Engineer: The target is a bacterial (S)-ureidoglycine aminohydrolase cupin domain-containing protein: MPNDNAARVLHVSVVDAPLEPAPIPAQDIVSGAPEAFVTLLWRNEEGTLFNGVWHCTPGTFYLDHPDETVAFIEGRATVTPEGGEPVELTAGDAGFFPNGTRVLWEVHETVRKAFHNHDPNGRLLAGG

The starting binder is a nanobody, numbered sequentially along its chain: EVQLVESGGGLVQAGGSLRLSCVASGIDISNDLLAWYRQPPGNERDWVATINDSGTAYADSVKGRFTVSRDNAKNTLYLQMNSLEPEDTATYYCWDLFYQIWGQGTLVTVSS

Predicted structure:
Amino acid sequence: MPNDNAARVLHVSVVDAPLEPAPIPAQDIVSGAPEAFVTLLWRNEEGTLFNGVWHCTPGTFYLDHPDETVAFIEGRATVTPEGGEPVELTAGDAGFFPNGTRVLWEVHETVRKAFHNHDPNGRLLAGG
Amino acid sequence: EVQLVESGGGLVQAGGSLRLSCVASGIDISNDLLAWYRQPPGNERDWVATINDSGTAYADSVKGRFTVSRDNAKNTLYLQMNSLEPEDTATYYCWDLFYQIWGQGTLVTVSS
């Protein structure tokens, strides 16, 4: 029975997917009361690759990023990597965060994004 | 096979306490986003509490009364429920985000 194990396409609505609360560490919140939410579409068995949808209300906080490719569907944020220049991301933008980057996030308008992460050290909670 | 199994539900009078457990099999849950949900009779499933590596979050209706925790050595998620009210009556489910699986649920009934 060749090809009985053929992969199937997984999918999720980035705009409408139901999401789960994903607490941001209180010590990393700089200002406001940002609330983050996440779901995963897929992950590999090892937990080193994973992707899904992330949503976050306005506020300012730090996140430590694995390699992350991202597309913004909604919202506006300024992201400033430690030692680097601020970048404004808004709906229609794509971005890439290098692994090991501590990033200051300033969410100005509620963000919804699709992401694909690679963490060579194993699974991390997306957006969490 | 990955499995989550809830236990600890039962009948309790208002003002009482219960501790729910959710034991995971087939995976190590110590780095996962884990949540408790509850489904009151005839209603939709409502979020109760979340724990991840960064901390905890609670629904407003349970803040100060419920505490979520985990014991990594026992691969178990807990929900300590104090000062229970009749409105807390529901089937309680645990959820693991990384594996996107639910437990089978444990019924909590709070009598007035």

Where does it sit?

Analyst: Its CDR2 lies against the target's proline-rich loop, E20 to P25. CDR3 meets target strand residues T39, L40 and R43, and CDR1 reaches target A22 and R123. Nothing here is measured in a lab: every structure and outcome is a computed prediction.

Engineer: With that nanobody as the template, what does the first round, T50P+F98I, do?

Analyst: Predicted binding is far weaker. Binder T50 rests on target P23, and binder F98 against target L40, R43, G47 and R123, but the mutant has no reliable placement. Proline may distort the strand, or isoleucine may fill the ring's space poorly; the effects are inseparable here.

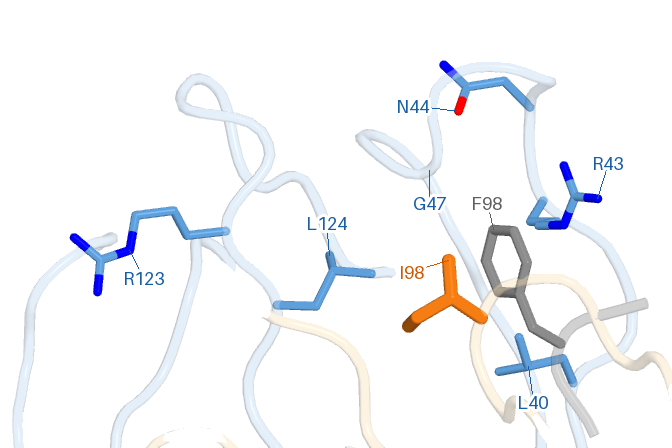
F98I near target L40, R43 and R123, with the old side chain gray, the new one orange and target residues blue. Throughout, dashed lines are the polar contacts of just the one model drawn; the text follows the consensus of the predictions, so the two can differ.

Engineer: And F98Y?

Analyst: Predicted affinity rises, making this the template. Y98 keeps the backbone hydrogen bond to target R43 and packs against target L40, R43 and L125, although binder N31 loses its bond to target R123. A ring with a polar tip may suit this partly polar patch.

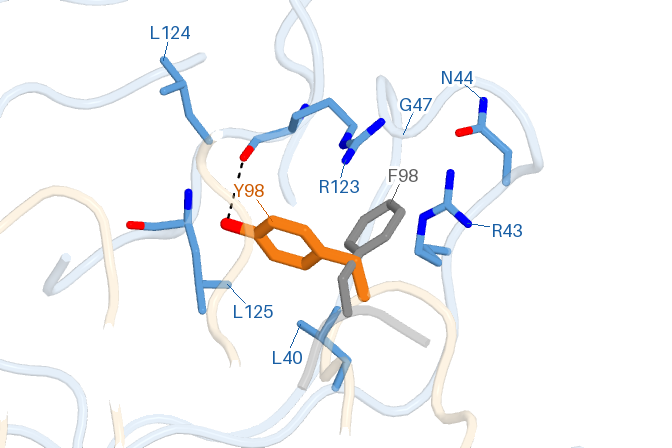
F98Y among target L40, R43 and L125.

Engineer: What about Q100M?

Analyst: It is strongly disfavored by the calculation, with no dependable pose. Binder Q100 hydrogen-bonds to the backbone of target L40. Methionine's side chain cannot replace that bond, which may explain the drop.

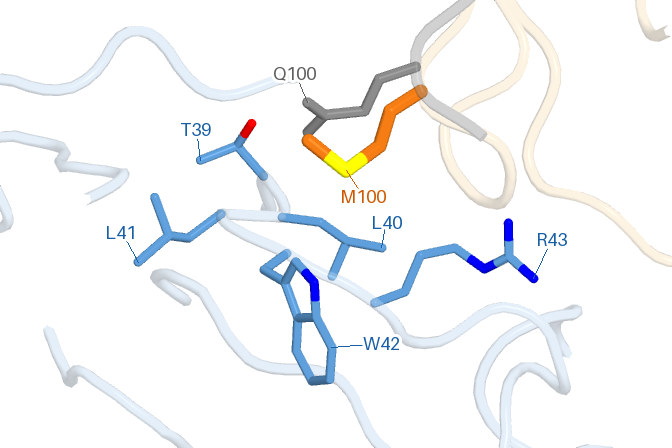
Q100M beside target T39, L40 and L41.

Engineer: How does Y99D fare?

Analyst: It ranks lower. Binder Y99 lies against target R43, and aspartate forms a salt bridge there instead. An exposed charge pair is perhaps worth less than a ring covering the arginine.

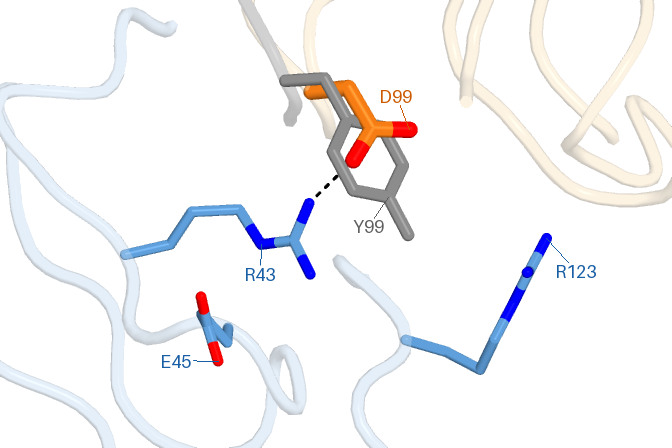
Y99D with target R43, E45 and R123.

Engineer: What happens with N52Y?

Analyst: Predicted affinity falls sharply. Binder N52 touches target P23 and hydrogen-bonds to its backbone, while the mutant cannot be placed with confidence. The larger ring may not fit the loop as it stands.

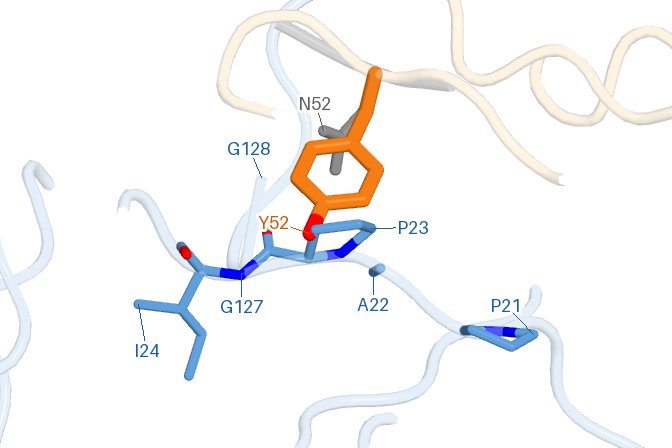
N52Y laid onto the template's pose, near target A22, P23 and I24.

Engineer: And N52Y+G55A?

Analyst: Predicted binding is stronger, and both mutations enter the template. Y52 contacts target P23 and A126 and hydrogen-bonds to the target backbone at L125 and A126. Where glycine only grazes target P23, A55 covers P23, I24 and P25. Binder S54 and W95 gain bonds to target Q27 and E20 respectively, while binder Y37 leaves E20 and S54 leaves P25. Only G55A separates this from the previous round, so it rescues the tyrosine, possibly through added packing or a stiffer loop.

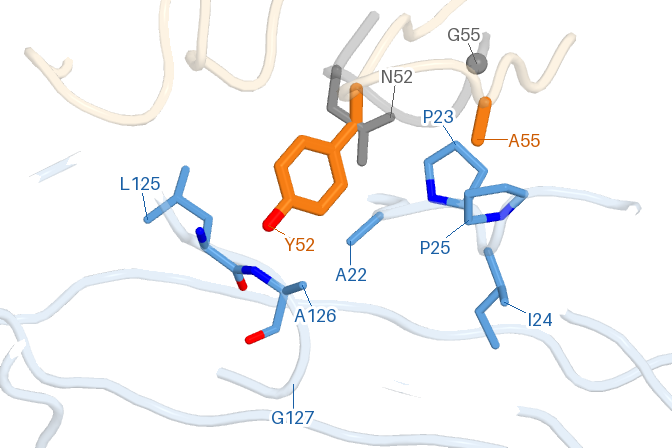
N52Y+G55A against target P23, I24, P25, L125 and A126.

Engineer: What does L97Y do?

Analyst: It ranks far lower. Binder L97 now sits against target E20 and L40. Tyrosine reaches target V38, T39, L40 and L125 and bonds to the L40 backbone, but binder W95 and Q100 lose their hydrogen bonds. Its bulk seems to unsettle its neighbors.

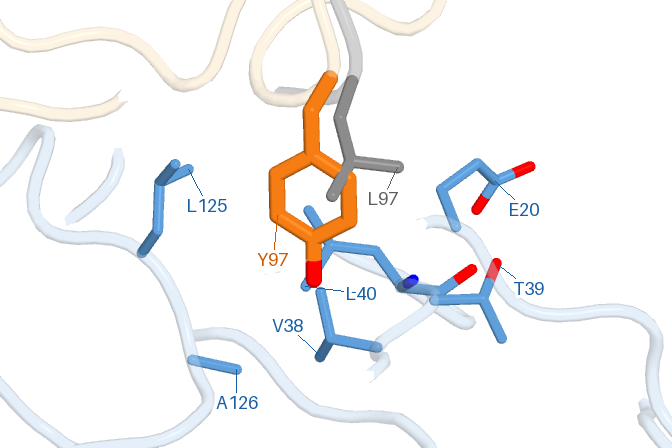
L97Y near target E20, V38, T39 and L40.

Engineer: How about Y52L?

Analyst: This is favored by the calculation and becomes the template. Leucine gives up tyrosine's contacts, backbone bonds included, and settles against target A22. A compact hydrophobic side chain may fit more easily, though the contacts alone do not explain the gain.

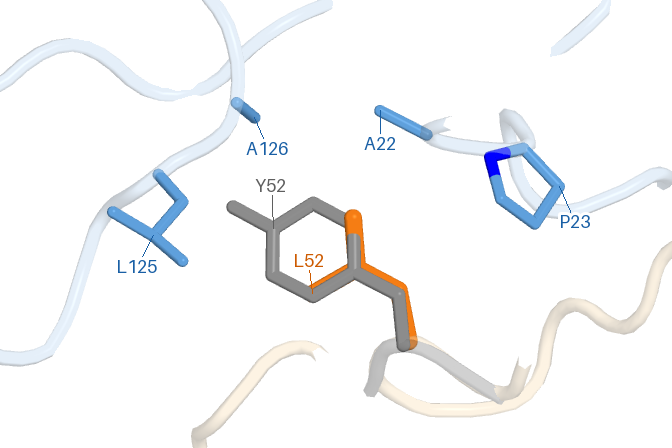
Y52L beside target A22, P23, L125 and A126.

Engineer: What comes of Y98F+Y99H?

Analyst: Predicted affinity is about the same, so the template stays. F98 keeps the backbone bond to target R43, loses one to target G47 and picks up target F50, G122 and L124. H99 hardly reaches R43, and binder Q100 loses its bond. Gains and losses may cancel.

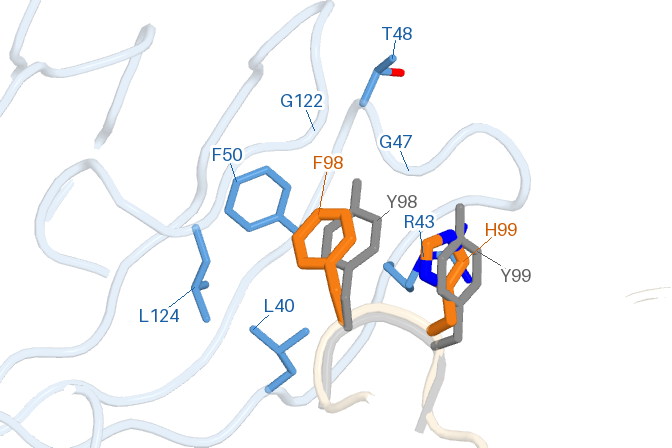
Y98F+Y99H among target R43, G47, F50 and L124.

Engineer: And A35Y?

Analyst: Predicted binding is much weaker. Binder A35 only brushes target E20, whereas tyrosine presses on target E20 and P21 and bonds to the P21 backbone. Binder Y37 takes over W95's bond to E20, and binder L52 and A55 lose target A22 and I24. The ring may wedge the surfaces apart.

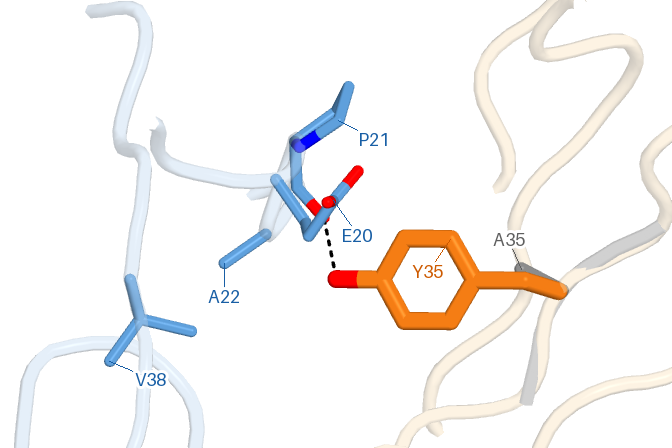
A35Y next to target E20, P21 and A22.

Engineer: What about A35K+T50V?

Analyst: The pair ranks far lower, and no convincing complex emerges. Lysine might pair with target E20 but could be too long, while valine removes the hydroxyl from binder T50, beside target P23. Either could be responsible.

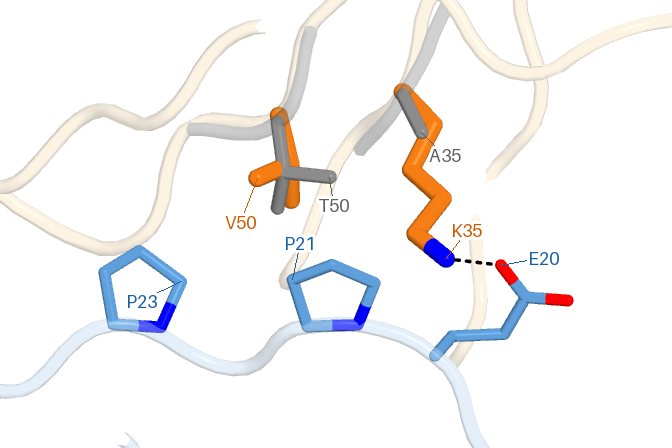
A35K+T50V near target E20, P21 and P23.

Engineer: How does L97R+Y99F turn out?

Analyst: Predicted affinity falls steeply. The template's L97 touches target E20 and L40, and its Y99 touches target R43, but the mutant's pose is uncertain. A long, charged arginine may sit badly by L40, though this round isolates neither mutation.

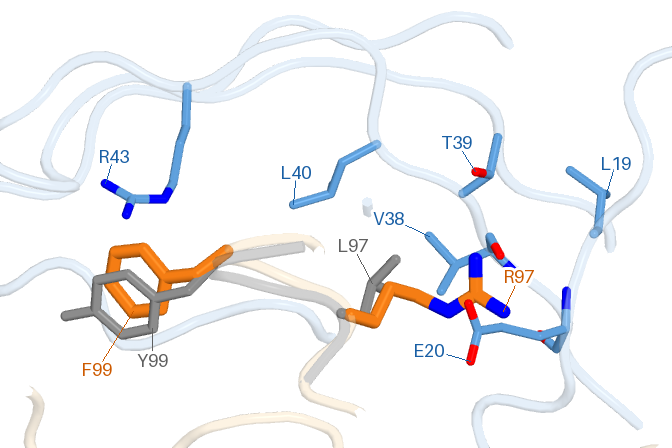
L97R+Y99F laid onto the template's pose, near target E20, L40 and R43.

Engineer: What does T56W give?

Analyst: Much weaker predicted binding, with no trustworthy placement. Binder T56 scarcely meets target P23, so lost contacts explain little. Tryptophan might disturb the shape of CDR2.

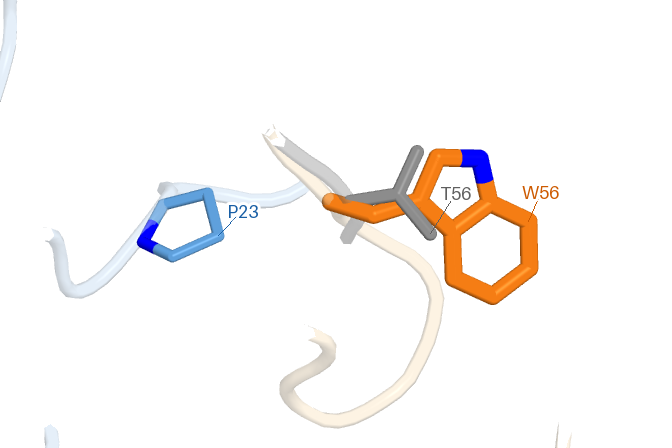
T56W laid onto the template's pose, beside target P23.

Engineer: And Y98H?

Analyst: It ranks about level and is not kept. Histidine lacks tyrosine's hydrogen bonds to target R43 and G47 but lies against target R43 and L124, which may compensate.

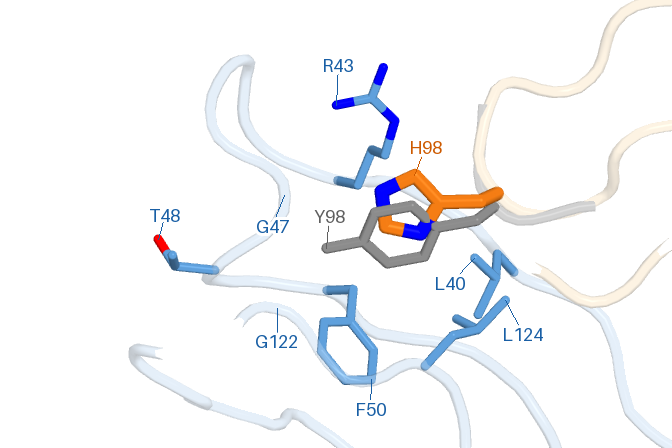
Y98H with target R43, G47 and L124.

Engineer: What is the effect of L33V?

Analyst: Predicted affinity is far lower. Binder L33 spans target A22 and L125, whereas valine meets only target L124. Binder L52 also loses A22, and binder L97 loses target L40. Leucine's reach appears to support the surrounding packing.

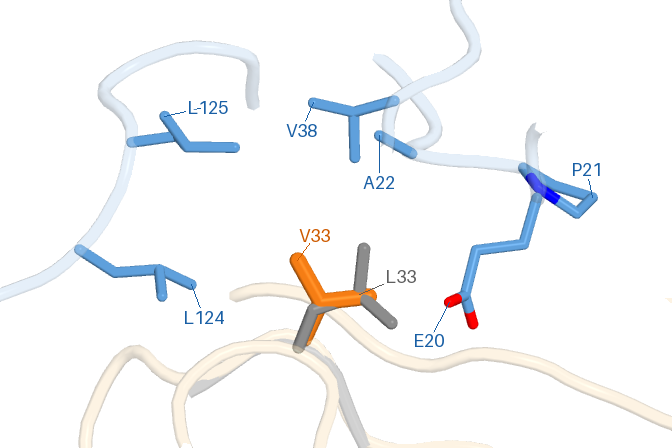
L33V near target A22, L124 and L125.

Engineer: How about S54T?

Analyst: Predicted binding is essentially unchanged, and the template keeps serine. Both side chains hydrogen-bond to target Q27, so the extra methyl seems to matter little.

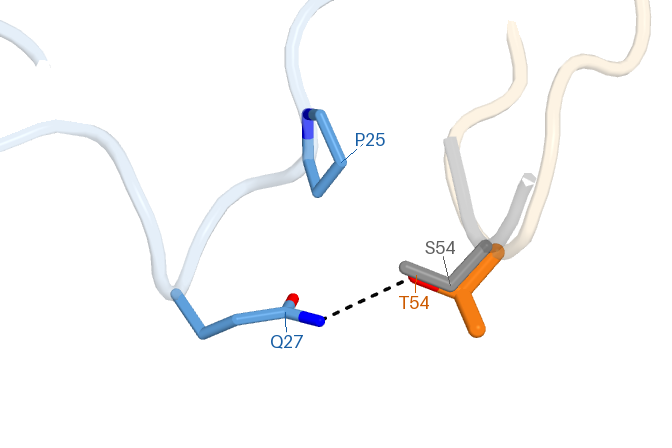
S54T beside target P25 and Q27.

Engineer: What happens with N31W+A35D?

Analyst: The pair is heavily disfavored by the calculation. W31 rests on target R123 as asparagine does, while D35 puts a negative charge near target E20. Repulsion is a plausible cause, but tryptophan may contribute.

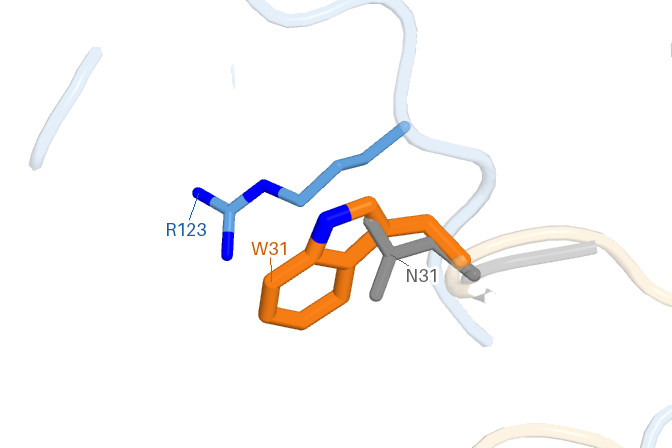
N31W next to target R123.

Engineer: And Y99F alone?

Analyst: Predicted affinity holds roughly steady, leaving the template as it is. F99 stays on target R43, and both it and binder Y98 add contact with target R123. The hydroxyl looks dispensable, which points to L97R as the trouble in the earlier pair.

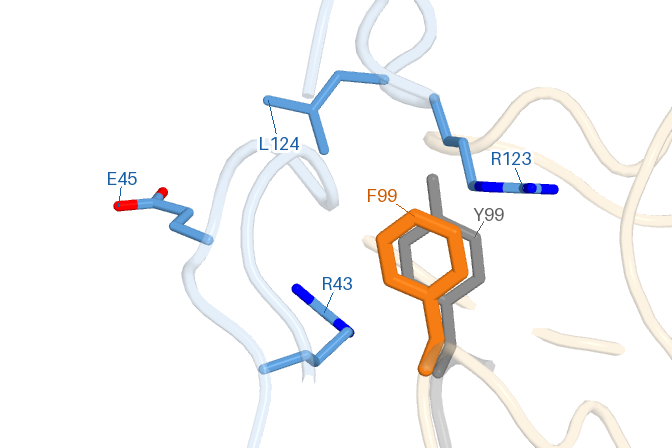
Y99F near target R43 and R123.

Engineer: What does Y98M do?

Analyst: It ranks about the same and is not adopted. Methionine keeps the packing and backbone bond with target R43, trading target G47 for F50 and L124. A ring is apparently not essential here.

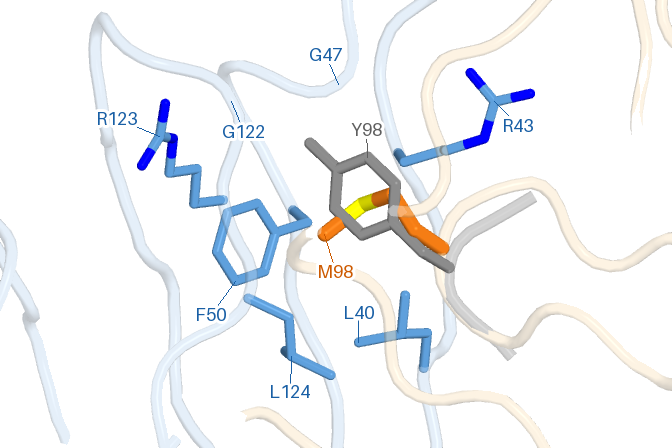
Y98M among target R43, G47, F50 and L124.

Engineer: Which design is best overall?

Analyst: The one carrying N52L+G55A+F98Y, with a confidently modelled interface and far stronger predicted binding than the start: EVQLVESGGGLVQAGGSLRLSCVASGIDISNDLLAWYRQPPGNERDWVATILDSATAYADSVKGRFTVSRDNAKNTLYLQMNSLEPEDTATYYCWDLYYQIWGQGTLVTVSS

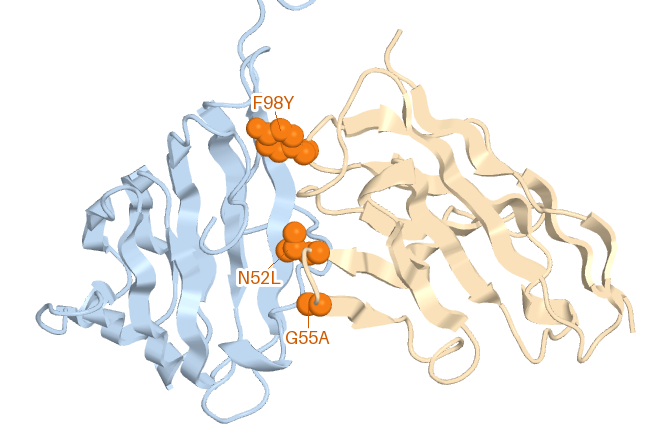
The whole final complex, with the target pale blue, the binder pale orange and side chains that differ from the start as orange spheres.

Engineer: So what does this target want from a binder?

Analyst: Along the target's P21 to P25 stretch, the predictions favor snug, mostly nonpolar packing from binder L33, W47, T50, L52, A55 and A57. Binder position 54 takes serine or threonine to reach target Q27. In CDR3, they favor leucine at 97, with W95 and Q100 hydrogen-bonding to target E20 and the L40 backbone. Against target R43, binder 98 does better as tyrosine than phenylalanine in the starting design, and histidine or methionine later ranks level with tyrosine. Binder 99 prefers a ring to aspartate.

The predictions argue against shortening binder L33, swapping Q100 for methionine, or putting large rings at 35, 56 or 97. Charges at 35 or 97 and changes at 50 are suspect, though seen only in pairs. Context matters too: tyrosine at 52 is tolerated only alongside A55, and new contacts can come with weaker predicted binding when neighboring residues lose theirs.